Fitting a helical minibinder to an ester cyclase

How can a pair of helices hold on to a surface made mostly of beta strands? The site on this ester cyclase from Dictyobacter mixes aliphatic and aromatic side chains with acidic and basic ones. A binder has to cover the greasy parts while leaving the polar groups either a partner or access to water.

The target sequence: MATREDNMVALQRFDIAVNSGNYAAFNDVVAPNAIDHNPVPGQVSGPDGYRYFFTELHSAFPDAKISVDYTVADDDNIAMAYTLTGTHQGPFMGFAPTGKHVKIHGVEICKFADGKLVERWGSSDQLGLLEQLGLYPAH

The starting binder, a minibinder of 72 residues: SPTPEERADRERQYRAAREYLQLGQLLLRRILESEDPNGSEEERREYRRRKRAAEGFIREAREEMEELERQA

Predicted structure:
Amino acid sequence: MATREDNMVALQRFDIAVNSGNYAAFNDVVAPNAIDHNPVPGQVSGPDGYRYFFTELHSAFPDAKISVDYTVADDDNIAMAYTLTGTHQGPFMGFAPTGKHVKIHGVEICKFADGKLVERWGSSDQLGLLEQLGLYPAH
Amino acid sequence: SPTPEERADRERQYRAAREYLQLGQLLLRRILESEDPNGSEEERREYRRRKRAAEGFIREAREEMEELERQA
Repeated sequence: MATREDNMVALQRFDIAVNSGNYAAFNDVVAPNAIDHNPVPGQVSGPDGYRYFFTELHSAFPDAKISVDYTVADDDNIAMAYTLTGTHQGPFMGFAPTGKHVKIHGVEICKFADGKLVERWGSSDQLGLLEQLGLYPAH
Repeated sequence: SPTPEERADRERQYRAAREYLQLGQLLLRRILESEDPNGSEEERREYRRRKRAAEGFIREAREEMEELERQA
């Protein structure tokens, strides 16, 4: 039976896979039918969805780095405030690279079962990202 | 009218959104406690962006709960 500690380890393994580019490791820490409630266009469920997302992310932002700023948790969930940094050096959402550096902040909740991610609900600052890239004017 | 399965799924979604709202509020409190009025300009800007992100998450969770209530 998975514990809160097991869920923290799974999340750490997820983060290592992201930061190292070893996306095959998602199969060890993401459930086959894991649901992301805020998917990017084209993201499928499960580990292949995260492989797709981070492949696209690192293609557009080869130096992308995600760090966790604050964490709260209950028995099944880990909620995080995170920071994403990167330089826009590849095509992104149909836009040519701008060369601009971005720093955006987001919040996500990851739900775990049996030591694997089964559900994610995130709120990314997509408007802030486009604004920093010069692709969506400030309000 | 919705099937029993559709009603059960809606209730699960509502309970999930409420749980996420509560976790988001705790996360926002943690962010608010981190405010440093003597921080650098960059630190204060990052604080405001983190706060905005958490507030946006909370707003989305509330909107989801309200939508599910309308479907009830």

All structures here are computed, and every effect on binding is a model's estimate of the interface, not a measurement.

At the start, the binder's first helix lies over the target's Tyr70, Val72 and Ile109, and its second runs from the target's Lys103 and His105 to Trp121. Each variant is made from the running best, initially this design, and compared with it.

Does changing the binder's Glu19 to Arg weaken or strengthen its association with the target? Prediction: it strengthens it. On the first helix, Glu19 hydrogen bonds to the target's Asn77 but sits close to the like charge of Asp74. Arg gives up the hydrogen bond and forms a salt bridge with Asp74, so the gain plausibly comes from turning repulsion into attraction. This variant becomes the running best.

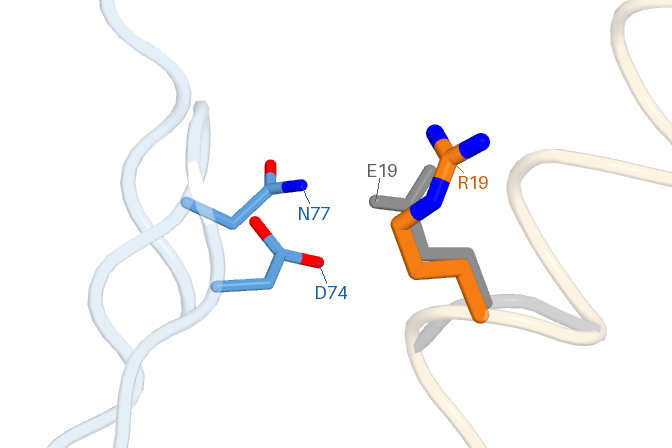
Glu19 to Arg beside the target's Asp74 and Asn77, with the old side chain gray, the new one orange and target residues blue. In every panel, a dashed line is a polar contact in that particular model; a bond that most other predictions lack is treated as absent in the text.

Are Arg50 to Gln and Ala53 to Gln, both on the second helix, predicted to strengthen or weaken binding? Prediction: neither; it stays about the same. Gln50 keeps a hydrogen bond to the target's Asp69 in place of a salt bridge, and Gln53 reaches His105 and Asp125 where Ala touched Gly106. The binder's Glu46 gains a hydrogen bond to His105, while its Arg19, Glu46 and Arg52 lose salt bridges. Gains and losses may cancel, and neither change is kept.

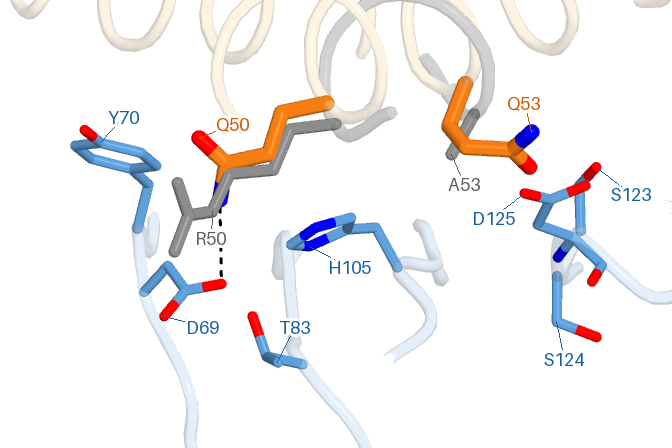
Arg50 to Gln and Ala53 to Gln, with target residues including Asp69, His105 and Asp125.

Is binding enhanced by Ile31 to Ala? Prediction: no, it is greatly diminished, and the model cannot place the binder reliably. Ile31, on the first helix, rests against the target's Tyr70. Ala is probably too short to cover that ring, so a modest-looking contact seems to matter a great deal. Ile31 stays.

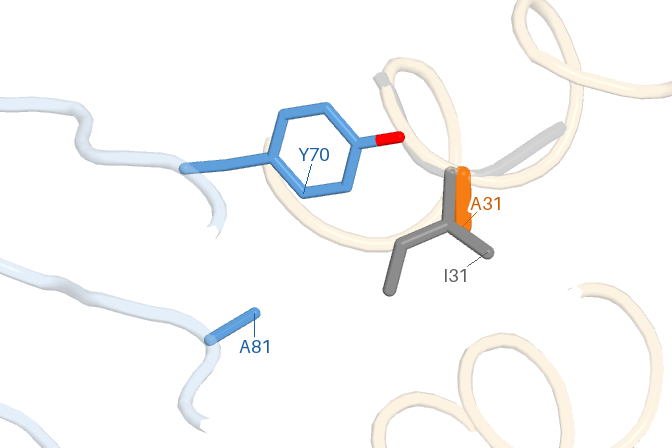
Ile31 to Ala near the target's Tyr70 and Ala81.

Would ordering Leu23 to Ile with Glu64 to Leu give you a better binder? Prediction: no, a far worse one, with no dependable docked position. Leu23, on the first helix, meets the target's Asn77 and Ile109, and Glu64, on the second, lies against Trp121. Ile branches next to the backbone and may fit differently, while Leu64 removes a charge. Either could be responsible, and both are dropped.

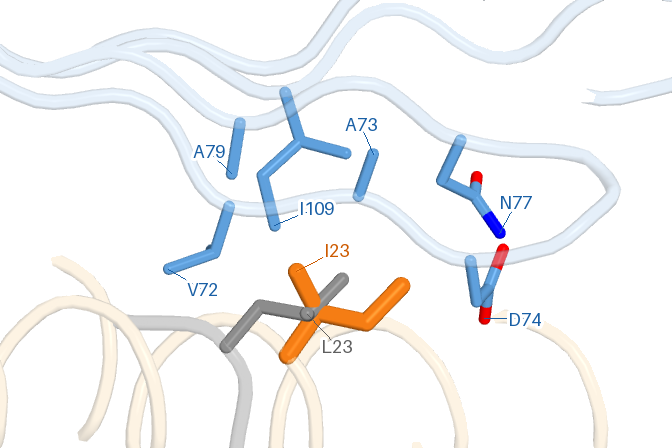
Leu23 to Ile among target residues including Val72, Asn77 and Ile109.

Does the Leu27 to Trp variant lose affinity for the target? Prediction: yes, a great deal, and its placement becomes uncertain. Leu27 nestles from the first helix among the target's Tyr70, Thr71, Val72, Ala79, Met80 and Val107. Trp is hydrophobic too, but probably too bulky for so snug a space. Leu27 stays.

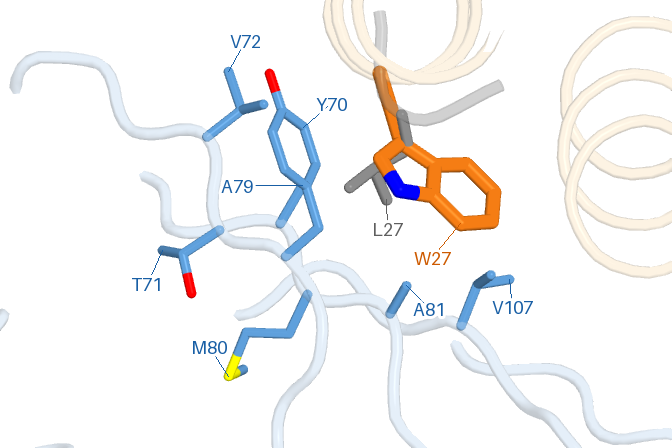
Leu27 to Trp among target residues including Tyr70, Val72, Ala79 and Val107.

Is Leu27 to Pro together with Ser34 to Pro favourable for binding? Prediction: no, highly unfavourable, again without a trustworthy arrangement of the complex. The pair removes both Leu27's hydrophobic side chain and the hydroxyl with which Ser34 bonds to the target's Tyr70. Proline also lacks the backbone hydrogen that a helix relies on, so the first helix itself may distort. Neither change is kept.

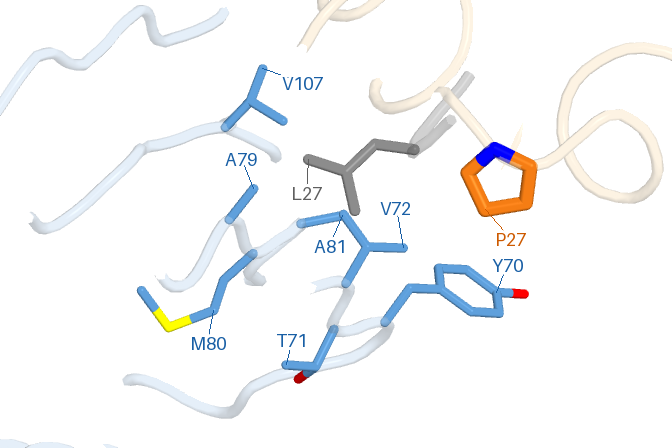
Leu27 to Pro, with the variant laid onto the earlier design's pose, near the target's Tyr70, Val72 and Val107.

Do Leu26 to Arg and Ala53 to Gln weaken or strengthen the association? Prediction: they strengthen it. On the first helix, Arg26 preserves Leu's contact with the target's Val72 and adds a hydrogen bond to the backbone of Ala73, as a long side chain with a polar tip can. Gln53 again trades Gly106 for His105 and Asp125. Neither change is tested alone, so they share the credit, and both enter the running best.

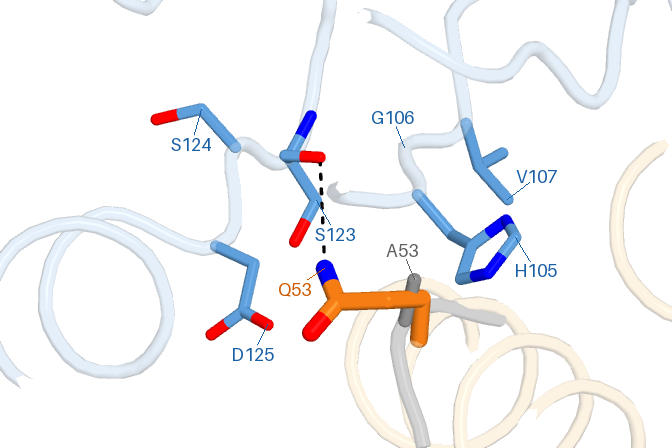
Ala53 to Gln near the target's His105, Gly106 and Asp125.

Are Arg26 to Glu and Glu46 to Ser predicted to strengthen or weaken binding? Prediction: they weaken it sharply. Glu26 still touches the target's Val72 but cannot donate a hydrogen bond to Ala73. On the second helix, Ser46 hydrogen bonds to His105 but forfeits Glu's salt bridge with Lys103. Either loss, or the added negative charge at 26, could account for the drop. Arg26 and Glu46 stay.

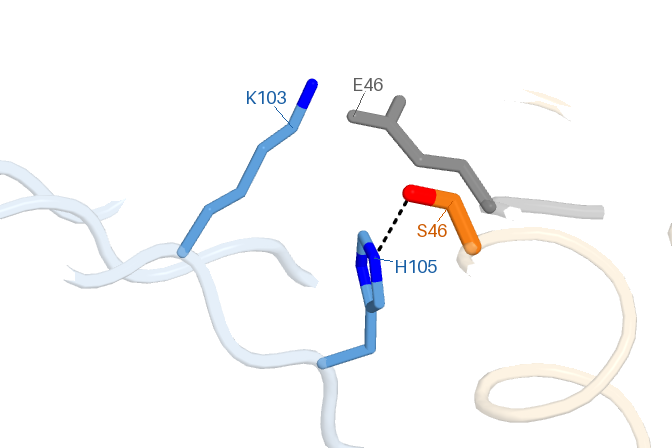
Glu46 to Ser beside the target's Lys103 and His105.

Is binding enhanced by Glu42 to Arg? Prediction: no, it is diminished. Glu42, early in the second helix, only grazes the target's Lys103, and Arg makes no lasting contact. So small a difference in contacts explains little, though a positive charge near that lysine may be unwelcome. Glu42 stays.

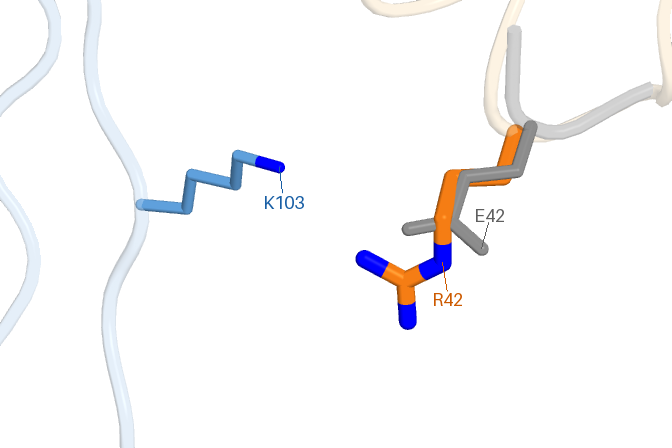
Glu42 to Arg near the target's Lys103.

Would ordering Arg49 to Gln give you a better binder? Prediction: no, a roughly equivalent one. Both side chains reach from the second helix to the target's His105, and Gln adds a hydrogen bond to it. Meanwhile the binder's Leu27, Glu46 and Gln53 lose contact with Val72, Lys103 and His105 respectively, perhaps offsetting that bond. Arg49 stays.

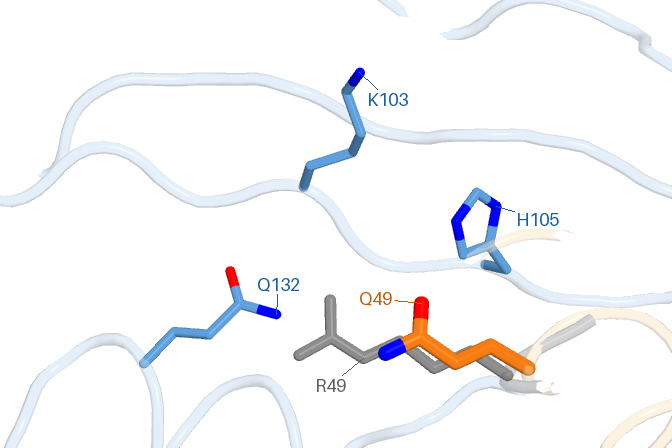
Arg49 to Gln with the target's Lys103, His105 and Gln132.

Does the Ala61 to Ile variant lose affinity? Prediction: no, it gains affinity. Position 61, on the second helix, only brushes the target's Trp121 with either residue. Elsewhere, the binder's Leu23 picks up Ala73, and Glu46 exchanges its Lys103 salt bridge for a hydrogen bond to His105. These contacts do not clearly explain the gain, although a larger hydrophobic side chain may help seat the helix. Ile61 joins the running best.

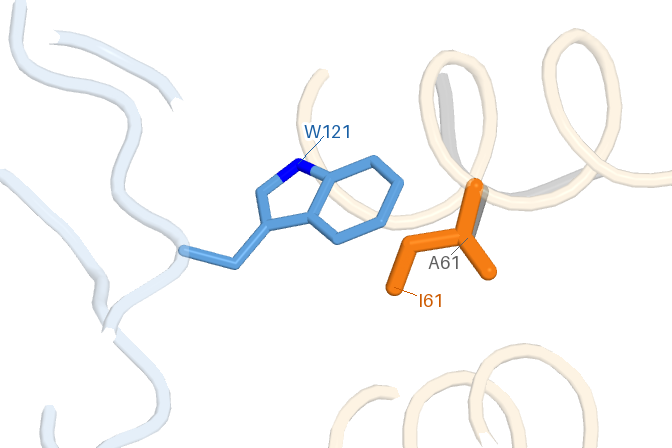
Ala61 to Ile beside the target's Trp121.

Is Glu42 to Trp together with Phe57 to Trp favourable for binding? Prediction: no, strongly unfavourable. Trp42, like Glu, hardly meets the target's Lys103. Phe57, on the second helix, covers Val107, Ile109, Trp121 and Ser123, whereas Trp57 adds Glu108 but loses Trp121 and Ser123. The larger ring may fit poorly, though the lost charge at 42 could also contribute. Both changes are dropped.

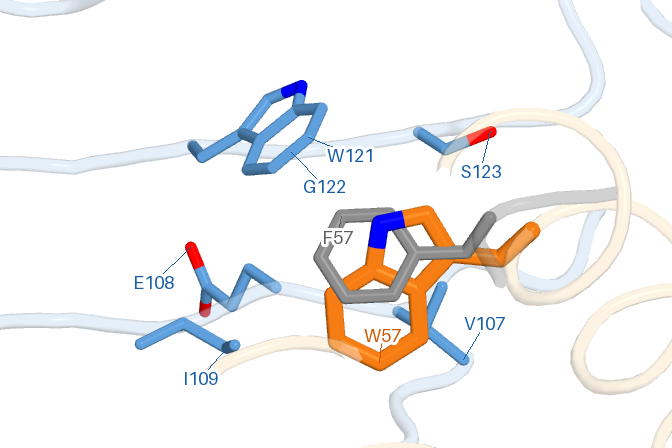
Phe57 to Trp among target residues including Val107, Ile109 and Trp121.

Do Ala16 to Gln and Phe57 to Leu weaken or strengthen the association? Prediction: they strengthen it. On the first helix, Ala16 has no stable contact, but Gln hydrogen bonds to the target's Asn77 and leans on Lys111. Leu57 keeps Phe's partners and adds Glu108 and Gly122, suggesting a closer fit. The binder's Tyr20 also reaches Lys111 and Glu119, and Glu46 regains its salt bridge, while Leu23, Leu27 and Arg30 give up some contact. The gain belongs to the pair, and both enter the running best.

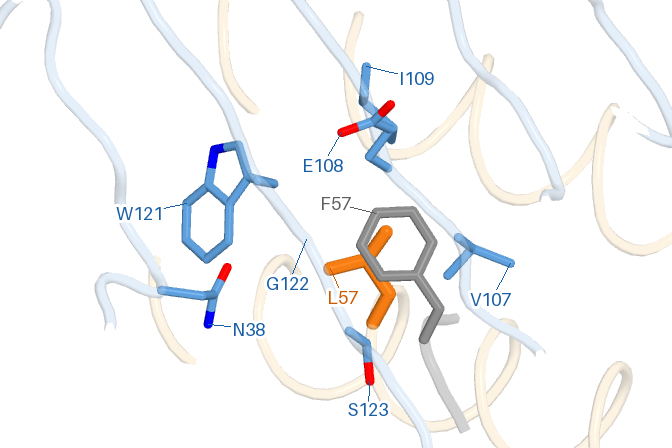
Phe57 to Leu among target residues including Val107, Glu108, Ile109, Trp121 and Gly122.

Is Arg49 to Asn predicted to strengthen or weaken binding? Prediction: neither; it is about unchanged. In the running best, Arg49 now forms salt bridges with the target's Asp125 and Glu131. Asn loses them and touches His105 instead, while the binder's Glu42 gains a salt bridge with Lys103. Taken with the Gln result, this suggests that position 49 accepts various polar side chains. Arg49 stays.

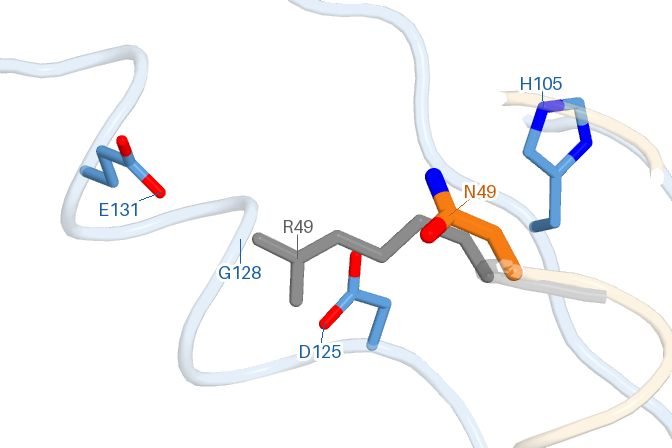
Arg49 to Asn with target residues including His105, Asp125 and Glu131.

Is binding enhanced by Arg19 to Lys with Arg30 to Ser? Prediction: no, it is essentially unaltered. Arg19 by now only skims the target's Asp74 and Asn77, and Lys finds a salt bridge with Asp76. Ser30, farther along the first helix, touches Tyr70 as Arg does. Keeping both the positive charge and the ring contact may be enough. Neither change is carried forward.

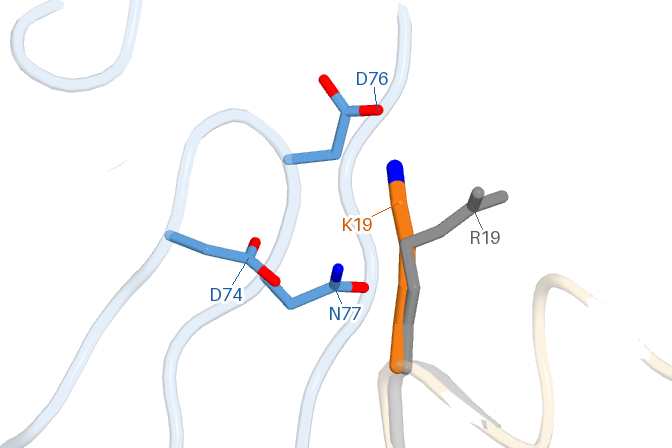
Arg19 to Lys near the target's Asp74, Asp76 and Asn77.

Would ordering Leu57 to Tyr give you a better binder? Prediction: no, a much worse one. Tyr still meets the target's Val107, Ile109, Trp121 and Ser123 but loses Glu108 and Gly122. Among other shifts, the binder's Tyr20 leaves Lys111 and Arg49 loses its salt bridges. Since the earlier Phe is tolerated, a ring alone seems an incomplete explanation; Tyr's hydroxyl probably adds length and polarity where neither fits. Leu57 stays.

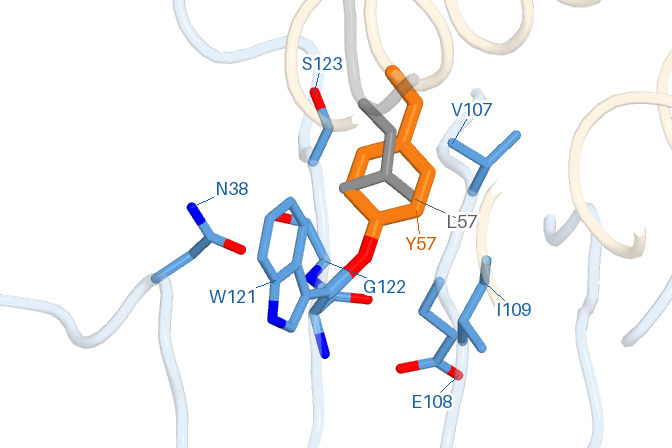
Leu57 to Tyr among target residues including Val107, Ile109, Trp121 and Ser123.

Does the variant with Tyr20 to Phe and Gln53 to Ile lose affinity? Prediction: no, affinity is roughly preserved. Phe20, on the first helix, loses the hydrogen bond to the target's Glu119 but still covers Ile109, Lys111 and Trp121, and adds Cys110. Ile53 loses Gln's hydrogen bond to Ser123 but spreads onto His105 and Gly106. Extra nonpolar contact may compensate for the missing bonds. Neither change is kept.

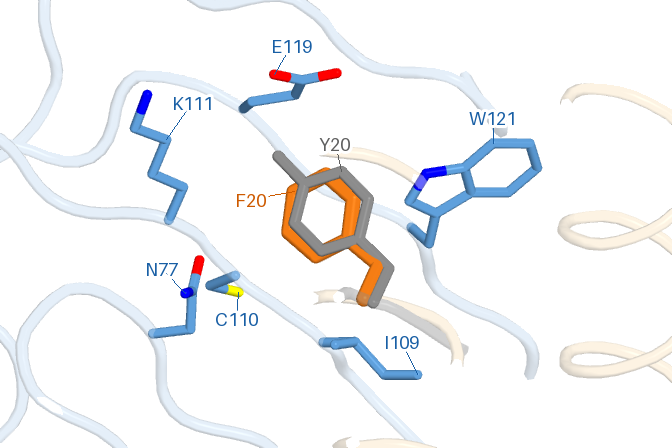
Tyr20 to Phe among target residues including Ile109, Lys111, Glu119 and Trp121.

The best design overall carries Ala16 to Gln, Glu19 to Arg, Leu26 to Arg, Ala53 to Gln, Phe57 to Leu and Ala61 to Ile. It is predicted to bind far better than the start, and its interface is modelled with confidence.

Its sequence: SPTPEERADRERQYRQARRYLQLGQRLLRRILESEDPNGSEEERREYRRRKRQAEGLIREIREEMEELERQA

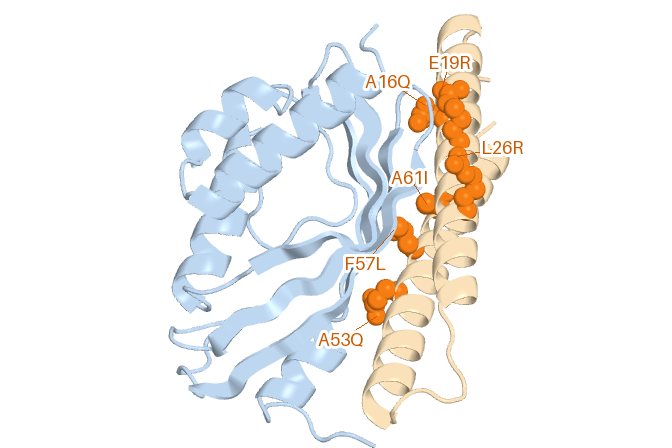
The whole final complex, with the target pale blue, the binder pale orange and side chains that differ from the start as orange spheres.

What does this target want from a binder? The predictions favor a closely fitted hydrophobic centre: the binder's Leu27 among the target's Tyr70, Ala79, Met80 and Val107, Ile31 against Tyr70, and Leu57 over Val107, Ile109 and Trp121. Around these they favor Ile at 61 and an aromatic ring at 20 beside Trp121, and, on paired evidence only, keeping Leu23 and Glu64.

At the rim, they favor a positive side chain at binder position 19 near the target's Asp74 and Asp76, and acidic ones at 42 and 46 near Lys103. Long hydrogen bond donors appear suitable at 16 and 26, reaching the target's Asn77 and Ala73, although these too are only tested in pairs. Positions 30, 49, 50 and 53 look more forgiving. The predictions argue against Trp at 27, Tyr and probably Trp at 57, shrinking Ile31, prolines within the first helix, and setting a charge beside a like charge on the target.